# Mutations in an antibody Fv against a Bacillota group-specific protein

The target is a group-specific protein from Bacillota, or one domain of it: MTKTPEPNWQPISALSMIANMIDNQLEDTNEQYTQLLEVNQQPCVLDDYTVCRIIQLHTDQLEFIPIYKKQLEKWQIEVHLTLTQQNEITRLQKQVEQWENVSTDILHLASILKEKTIEKILSKSDLELGIHSLQKYYNSKRYY

Starting Fv: VH: QVQLQESGPGLVKPSETLSLTCTVSGFSISDAQGHWVRQAPGKGLEWLGVIDGGGETVYNTPFTSRLTISVDTSKNQFSLKLSSVTAADTAVYYCARYLRLGFDHWGQGTLVTVSS VL: EIVLTQSPDFQSVTPKEKVTITCRASQSIRKNLHWYQQKPDQSPKLLIKHANYLESGIPSRFSGSGSGTDFTLTINSLEAEDAATYYCQQHDSPIYTFGQGTKLEIK

Computed backbone of the complex, before any changes:
């Protein structure tokens, strides 16, 4: 069995790149949450596939977030930081925490939406119709 | 050996300026952050401010109008000036180095008394 | 400003017993908290950094834990030389703050 490779830990010179990645991910995640809140007010809008992809996406993000947290921590422990770098890392730790919180909220909301998909509504109706049709067919065939 | 030592007058008159110097050895102040922390008699620790090797400073909010921290890299020293002092500024003043997430080395501290 | 509140302010303790000191932050500081020991007429001494990393040369009976807003310093088997005042300090904000201190005395 293969394991996920160890992260390629980055030097402090990559701080601005990592900052942009974190800030962009948080912004995107916030936008997605807002969109899901609007969808939740309109039942039967999403299909099973879409909800499963949302769940998978944020499950994956929550697995990557600890890597960002560890990278920021490693810089604090191992590097002689300027005040500007130290302040930026502290800011980013707050951004990652917010990113984690919103991704967790998305997963909670997606679990609710999973019970309201088009397929869930139609499947309940199909089962009820199938049972009713079977009963009707069975009763009519008996004798008459 | 990493060492920090505070120096300056131990007695300051009210309304005047408290002035202290921290002389460091065993490292270059240009490669580190120099901090000032004080402790009033019988009280807890109070962070005052910091200067880094590039001269950037951050001051604790109550002191922004009265506090100046400066650095002289050629002498391996950083300094504190606190203007318009009152009896409430009587304290032991420490200089300290911040490295690897902490104040790992402190000076011995110097008592400054504000009295007429 | 991030306010750190320690508990208790004072505790008289028996040698060999376990001692627990807490520090509560007014907002989340993640793990950005240090612990210091200060004995009378001495400068503070760094004990624990980043919530739970033991500083070099500090006895293993000291440990730290916590994240977010609630943090704990533990002394598992108190020694006489541990009588001191203990301070927590946060480094999550550009304005660093200390807790008010917890004084431990030996019975």
């Amino acid at each position: 069995m293969t394991k996920t490779p160890e992260p390629n830990w980055q030097p402090i010179s990559a701080l601005s790149m990592i900052a942009n990645m974190i800030d962009n991910q948080l912004e995107d995640t916030n936008e997605q949450y807002t969109q899901l809140l609007e969808v939740n007010q309109q039942p039967c809008v999403l299909d099973d596939y879409t909800v499963c992809r949302i769940i998978q996406l944020h499950t994956d993000q929550l697995e990557f977030i600890p890597i960002y947290k560890k990278q920021l921590e490693k810089w604090q422990i191992e590097v002689h930081l300027t005040l500007t770098q130290q302040n930026e890392i502290t800011r980013l730790q707050k951004q990652v925490e917010q990113w984690e919180n919103v991704s967790t909220d998305i997963l909670h909301l997606a679990s609710i939406l999973k019970e309201k998909t088009i397929e869930k509504i139609l499947s309940k109706s199909d089962l009820e119709l199938g049972i009713h049709s079977l009963q009707k067919y069975y009763n009519s065939k008996r004798y008459y | 050996q990493v060492q920090l030592q505070e120096s300056g007058p131990g007695l300051v008159k009210p309304s005047e300026t408290l002035s202290l110097t921290c002389t460091v050895s065993g490292f270059s102040i240009s490669d580190a952050q120099g901090h000032w922390v004080r402790q009033a008699p019988g009280k807890g620790l109070e962070w005052l401010g910091v200067i880094d090797g590039g001269g950037e400073t951050v001051y604790n909010t109550p002191f922004t109008s009265r506090l100046t921290i400066s650095v002289d890299t050629s002498k391996n020293q950083f300094s504190l000036k606190l203007s318009s002092v009152t009896a409430a500024d009587t304290a032991v003043y420490y200089c300290a180095r911040y490295l690897r997430l902490g104040f790992d080395h402190w000076g011995q501290g110097t008592l400054v008394t504000v009295s007429s | 400003e991030i306010v750190l509140t320690q508990s208790p302010d004072f505790q008289s303790v028996t040698p060999k017993e376990k001692v627990t000191i807490t520090c509560r932050a007014s907002q989340s500081i993640r793990k950005n908290l240090h612990w210091y020991q200060q004995k009378p007429d001495q400068s503070p001494k760094l004990l624990i950094k980043h919530a739970n990393y033991l500083e070099s040369g500090i006895p293993s009976r000291f440990s730290g834990s916590g994240s977010g807003t609630d943090f704990t310093l533990t002394i598992n088997s108190l020694e006489a030389e541990d009588a001191a005042t203990y301070y927590c300090q946060q480094h999550d904000s550009p304005i660093y703050t200390f807790g008010q201190g917890t004084k431990l005395e030996i019975k």

All structures and outcomes here come from computational prediction rather than an assay.

## Step 1: H:L99N, H:L101F, L:R30E and L:Y53T

Incorporating H:L99N, H:L101F, L:R30E and L:Y53T is predicted to reduce affinity. (H: and L: mark the sequentially numbered heavy and light chains; target residues are unprefixed.) The mutations span CDR-H3, CDR-L1 and CDR-L2, but neither Fv is placed reliably enough for contacts to explain the loss. The starting design remains the running best.

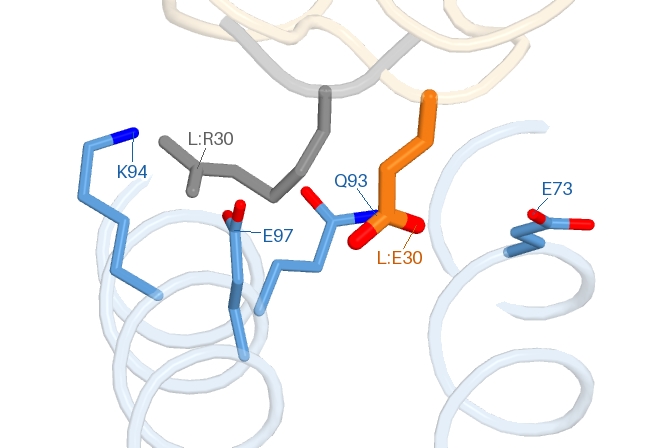
L:R30E, with the old side chain gray, the new one orange, and target Glu73, Gln93, Lys94 and Glu97 blue. In every panel, a dashed line is a polar contact in that particular model; the text counts only contacts that most of the models share.

## Step 2: H:Q33M

For the H:Q33M variant, predicted affinity declines. The binding mode is still uncertain, leaving this CDR-H1 result unexplained, and the mutation is dropped.

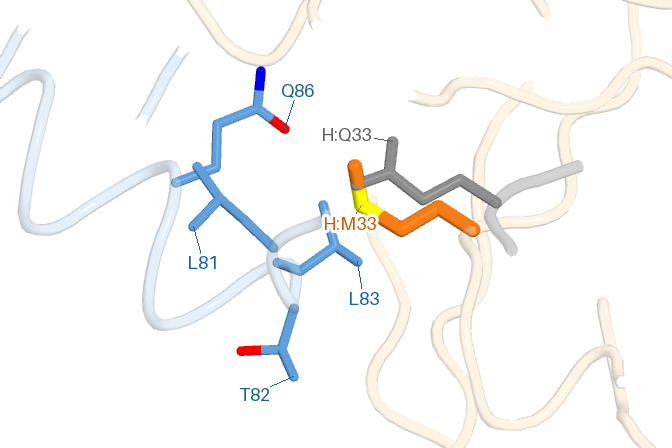
H:Q33M with target Leu81, Thr82, Leu83 and Gln86.

## Step 3: H:L99Y

The H:L99Y mutant looks like an improvement in the model. The Fv now adopts a credible pose, with H:Tyr99 of CDR-H3 resting against His80. Contact between the two rings may help settle the loop. This becomes the running best.

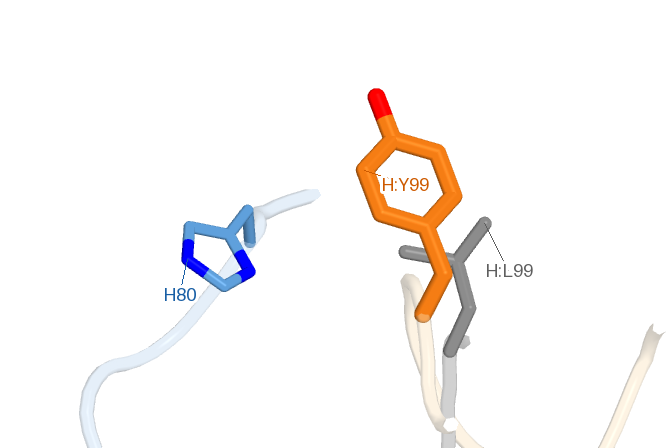
H:L99Y with target His80.

## Step 4: L:R30M

With L:R30M, affinity is expected to increase. In CDR-L1, L:Arg30 forms a salt bridge with Glu97 but lies near the positive Lys94. Methionine packs against both and against Gln93, while L:Pro94 gains contact with Asn87. Relief of repulsion plausibly outweighs the lost salt bridge, and the mutation is kept.

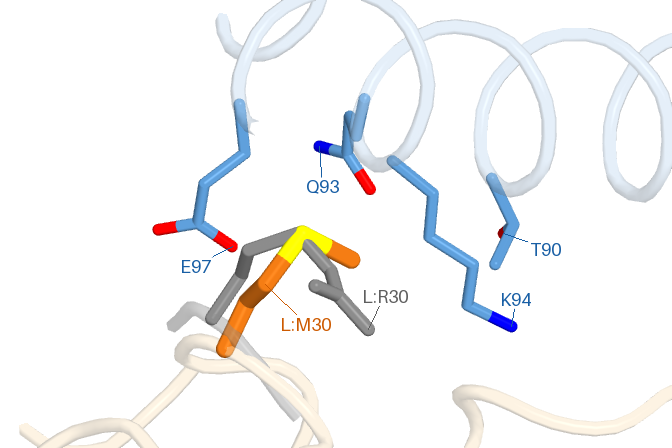
L:R30M with target Thr90, Gln93, Lys94 and Glu97.

## Step 5: L:Y53I and L:P94E

If L:Y53I and L:P94E are introduced, the Fv is predicted to be a tighter partner. In CDR-L2, isoleucine keeps the contact with Ile77 but gives up tyrosine's packing and hydrogen bond with Glu73. In CDR-L3, glutamate hydrogen-bonds to Asn87, where proline offers only packing. Either pairing, nonpolar or polar, could account for the gain, and both are carried forward.

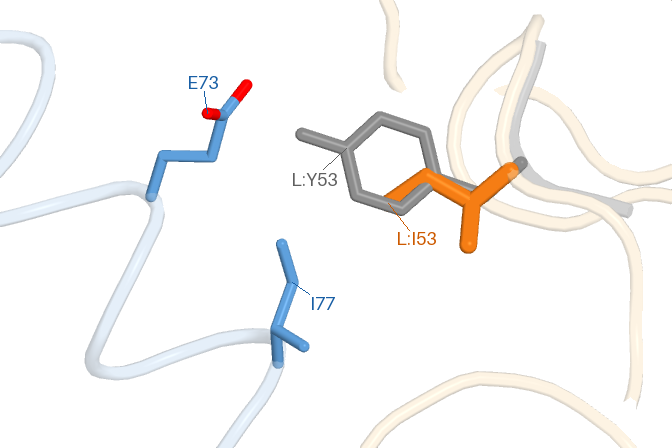
L:Y53I with target Glu73 and Ile77.

## Step 6: H:L101M

Incorporating H:L101M leaves computed affinity about the same. Both side chains lie against Gln76 and Ile77, suggesting that this CDR-H3 position accepts either hydrophobic shape. Leucine stays.

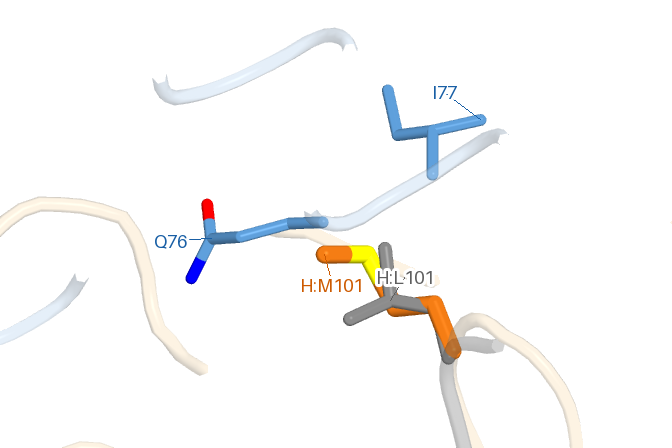
H:L101M with target Gln76 and Ile77.

## Step 7: H:Y98F, H:Y99L, L:M30R and L:E94S

For the variant combining H:Y98F, H:Y99L, L:M30R and L:E94S, predicted affinity declines sharply. H:Phe98 and H:Leu99 pack against Gln86 and His80, respectively, which the tyrosines now only graze. However, L:Arg30 returns its charge to the vicinity of Lys94 while regaining the Glu97 salt bridge, and L:Ser94 loses the hydrogen bond to Asn87. H:Arg100 also loses its hydrogen bond to the Glu78 backbone. These possible costs cannot be separated, and the set is discarded.

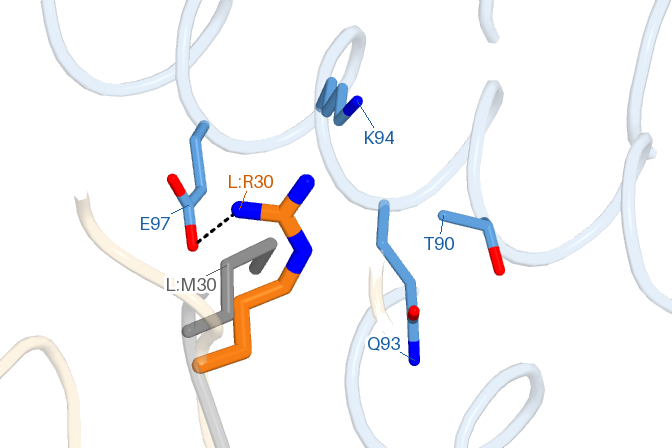
L:M30R with target Thr90, Gln93, Lys94 and Glu97.

## Step 8: H:E56D

The H:E56D mutant looks essentially neutral in the model. Glutamate in CDR-H2 hydrogen-bonds to Thr84, whereas the shorter aspartate only brushes Leu83 and Thr84. That bond apparently contributes little. The running best is unchanged.

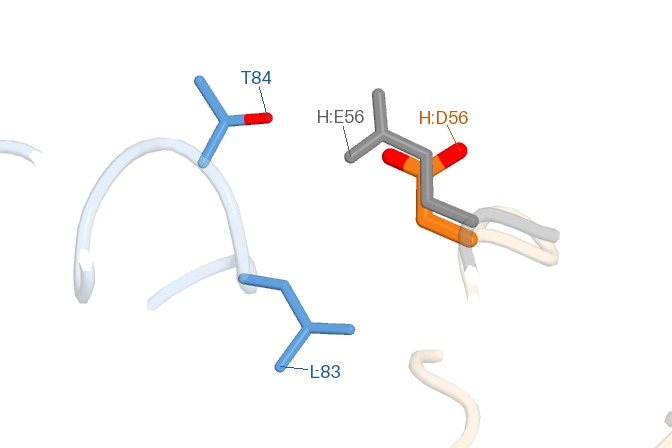
H:E56D with target Leu83 and Thr84.

## Step 9: H:Y99N

With H:Y99N, affinity is expected to decrease. Asparagine packs against and hydrogen-bonds to His80, which tyrosine touches lightly, but the bond from H:Arg100 to the Glu78 backbone disappears. The local gain may come at the neighbouring residue's expense, and tyrosine is retained.

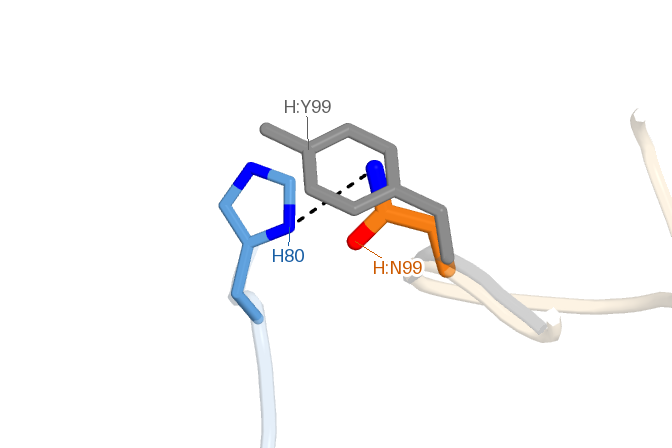
H:Y99N with target His80.

## Step 10: L:K31R

If L:K31R is engineered into CDR-L1, the Fv is predicted to be a looser partner. Lysine and arginine both make marginal contact with Glu73, so the site itself offers no explanation. H:Arg100 again loses its bond to Glu78, which suggests an indirect effect. The mutation is dropped.

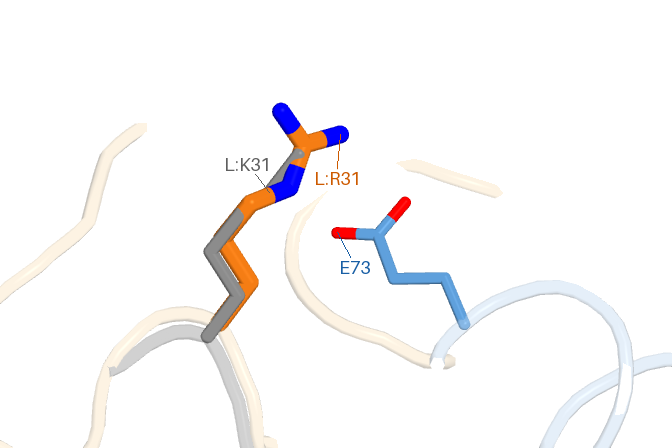
L:K31R with target Glu73.

## Step 11: H:Q33N, H:G34W, L:H91N and L:D92W

Incorporating H:Q33N, H:G34W, L:H91N and L:D92W is predicted to boost affinity. In CDR-L3, L:Trp92 replaces a salt bridge to Lys94 with packing across Thr90, Gln93 and Lys94, whose aliphatic portions may suit a broad ring. H:Asn33 keeps glutamine's hydrogen bond to the Leu81 backbone but no longer reaches Leu83 or Gln86.

Neither H:Gly34 nor H:Trp34 contacts the target consistently, and L:Asn91 loses histidine's faint contacts with Gln76 and Thr90. Elsewhere, L:His50 gains packing against Ile77 and L:Asn32 loses a hydrogen bond to Gln93. All four mutations enter the running best, their individual shares unresolved.

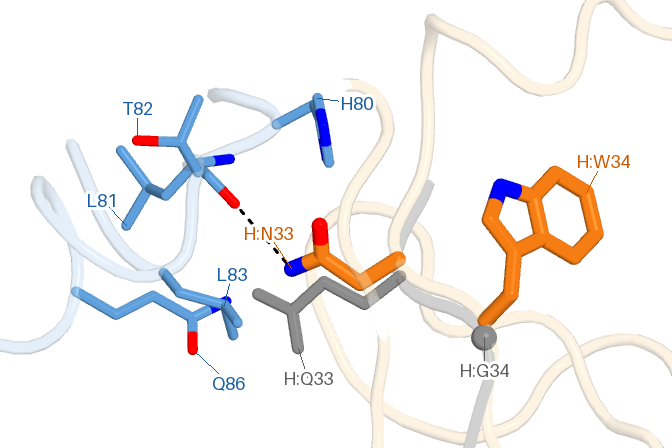
H:Q33N and H:G34W with target His80, Leu81, Thr82, Leu83 and Gln86.

## Step 12: H:A32N

For the H:A32N variant, computed affinity declines steeply. Either CDR-H1 residue merely skims His80, but hydrogen bonds vanish between H:Asp52 and the Leu83 backbone and between L:Tyr96 and Gln86. The larger, polar side chain may displace nearby loops. Alanine stays.

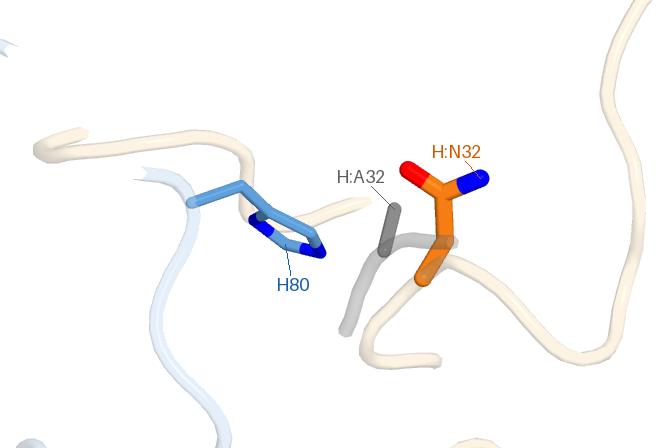
H:A32N with target His80.

## Step 13: H:N33E and L:Y96H

The mutant carrying H:N33E and L:Y96H looks like a large setback in the model. In the running best, H:Asn33 hydrogen-bonds to the Leu81 backbone and L:Tyr96, in CDR-L3, to Gln86. The variant cannot be placed reliably, so contacts cannot show which mutation is responsible. Neither is kept.

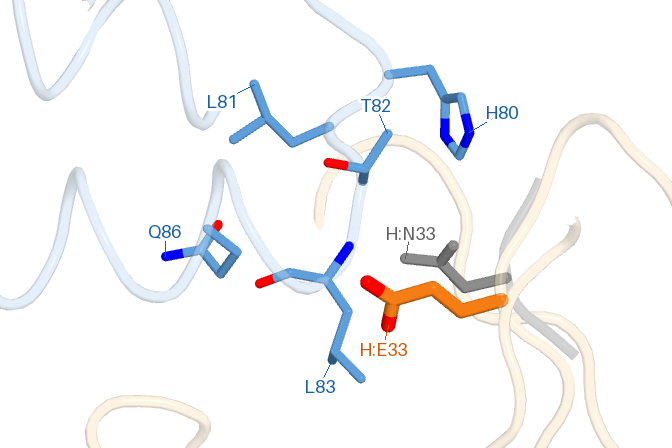
H:N33E with target His80, Leu81, Thr82, Leu83 and Gln86.

## Step 14: L:Y96F

With L:Y96F, affinity is expected to stay about level. Removing the hydroxyl eliminates the Gln86 hydrogen bond and leaves no stable target contact. That bond seems dispensable, so its loss alone is unlikely to explain the preceding two steps. The running best keeps tyrosine.

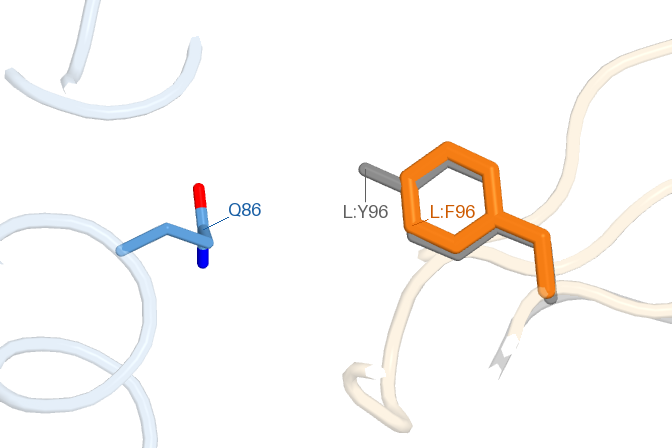
L:Y96F with target Gln86.

## Step 15: H:V50L

If H:V50L is built into CDR-H2, the Fv is predicted to bind more loosely. Valine packs against Leu83, whereas leucine makes no lasting contact. H:Val58 now meets Leu83 and H:Arg100 meets His80, but H:Asn33 and H:Asp52 lose their bonds to the target backbone. The extra bulk may shift the heavy chain against this segment. Valine is retained.

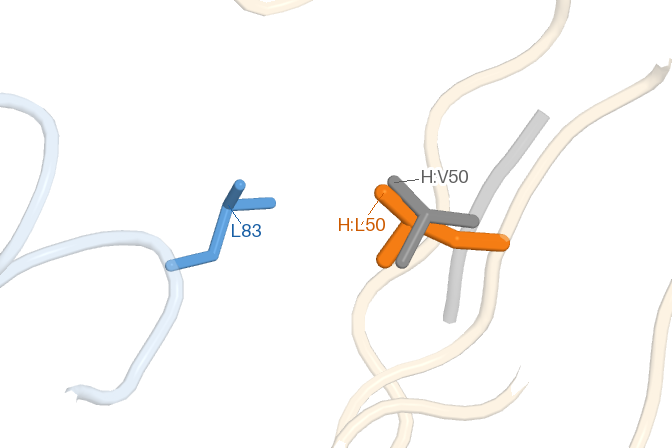
H:V50L with target Leu83.

## Step 16: H:N33Q and L:W92D

Incorporating H:N33Q and L:W92D is predicted to reduce affinity. Glutamine keeps the Leu81 bond and recovers contacts with Leu83 and Gln86, while aspartate trades tryptophan's broad packing for the Lys94 salt bridge. Lost packing is a plausible cause, although the paired reversion does not isolate it. Both mutations are discarded.

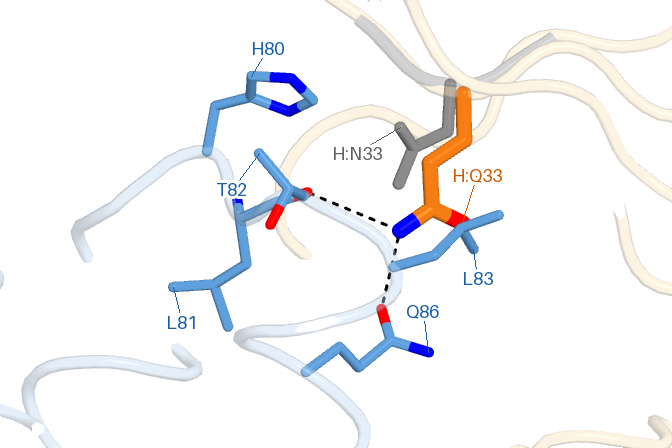
H:N33Q with target His80, Leu81, Thr82, Leu83 and Gln86.

## Step 17: H:Y98F, H:Y99L and H:L101M

For the variant combining H:Y98F, H:Y99L and H:L101M, predicted affinity improves. H:Phe98 gives up slight contacts with His80 and Gln86, while H:Leu99 maintains packing against His80, and H:Met101 against Gln76 and Ile77. H:Arg100 gains contact with Ile77, and L:Tyr96 loses its Gln86 bond. CDR-H3 may sit better as a whole, and all three mutations are kept. Their earlier appearance in neutral or unfavorable variants shows the risk of judging a mutation apart from its context.

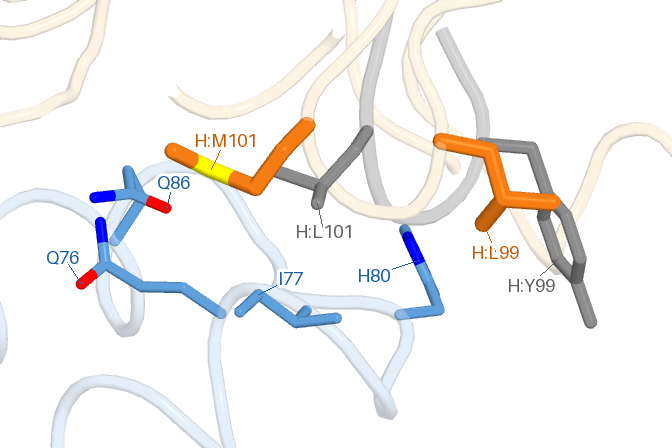
H:L101M and H:Y99L with target Gln76, Ile77, His80 and Gln86.

## What the target wants from a binder

The best design overall comes from step 17 and is predicted to bind far better than the starting Fv: VH: QVQLQESGPGLVKPSETLSLTCTVSGFSISDANWHWVRQAPGKGLEWLGVIDGGGETVYNTPFTSRLTISVDTSKNQFSLKLSSVTAADTAVYYCARFLRMGFDHWGQGTLVTVSS VL: EIVLTQSPDFQSVTPKEKVTITCRASQSIMKNLHWYQQKPDQSPKLLIKHANILESGIPSRFSGSGSGTDFTLTINSLEAEDAATYYCQQNWSEIYTFGQGTKLEIK

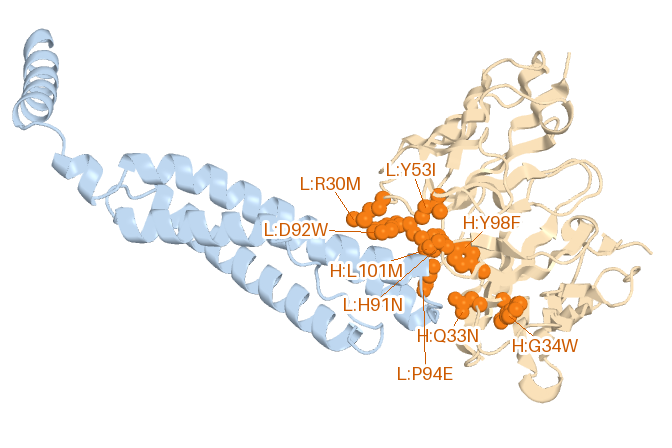
The final complex, with the target pale blue, the binder pale orange and side chains that differ from the start as orange spheres.

The predictions favor polar heavy-chain residues that hydrogen-bond to the backbone in and around the target's Val79–Thr82 loop: H:Arg100 to Glu78, H:Asn33 to Leu81 and H:Asp52 to Leu83. H:Asp31 adds a backbone hydrogen bond with His80. Hydrophobic side chains surround these bonds, with H:Val50 against Leu83, H:Leu99 against His80, and H:Met101 and L:Ile53 against Ile77.

On the helical surface from Thr90 to Glu97, the predictions favor uncharged packing by L:Met30 and, less certainly, L:Trp92. Polar light-chain contacts complete the modelled interface: L:Lys31 and L:His50 with Glu73, L:Asn32 with Gln76, and L:Glu94 with Asn87.

The predictions disfavor positive charge beside Lys94, the larger replacements tried for H:Ala32 and H:Val50, asparagine at H:99, arginine at L:31, and H:Glu33 combined with L:His96. Side-chain bonds to Thr84 and Gln86 appear expendable, whereas losing a bond to the target backbone repeatedly accompanies weaker predicted binding.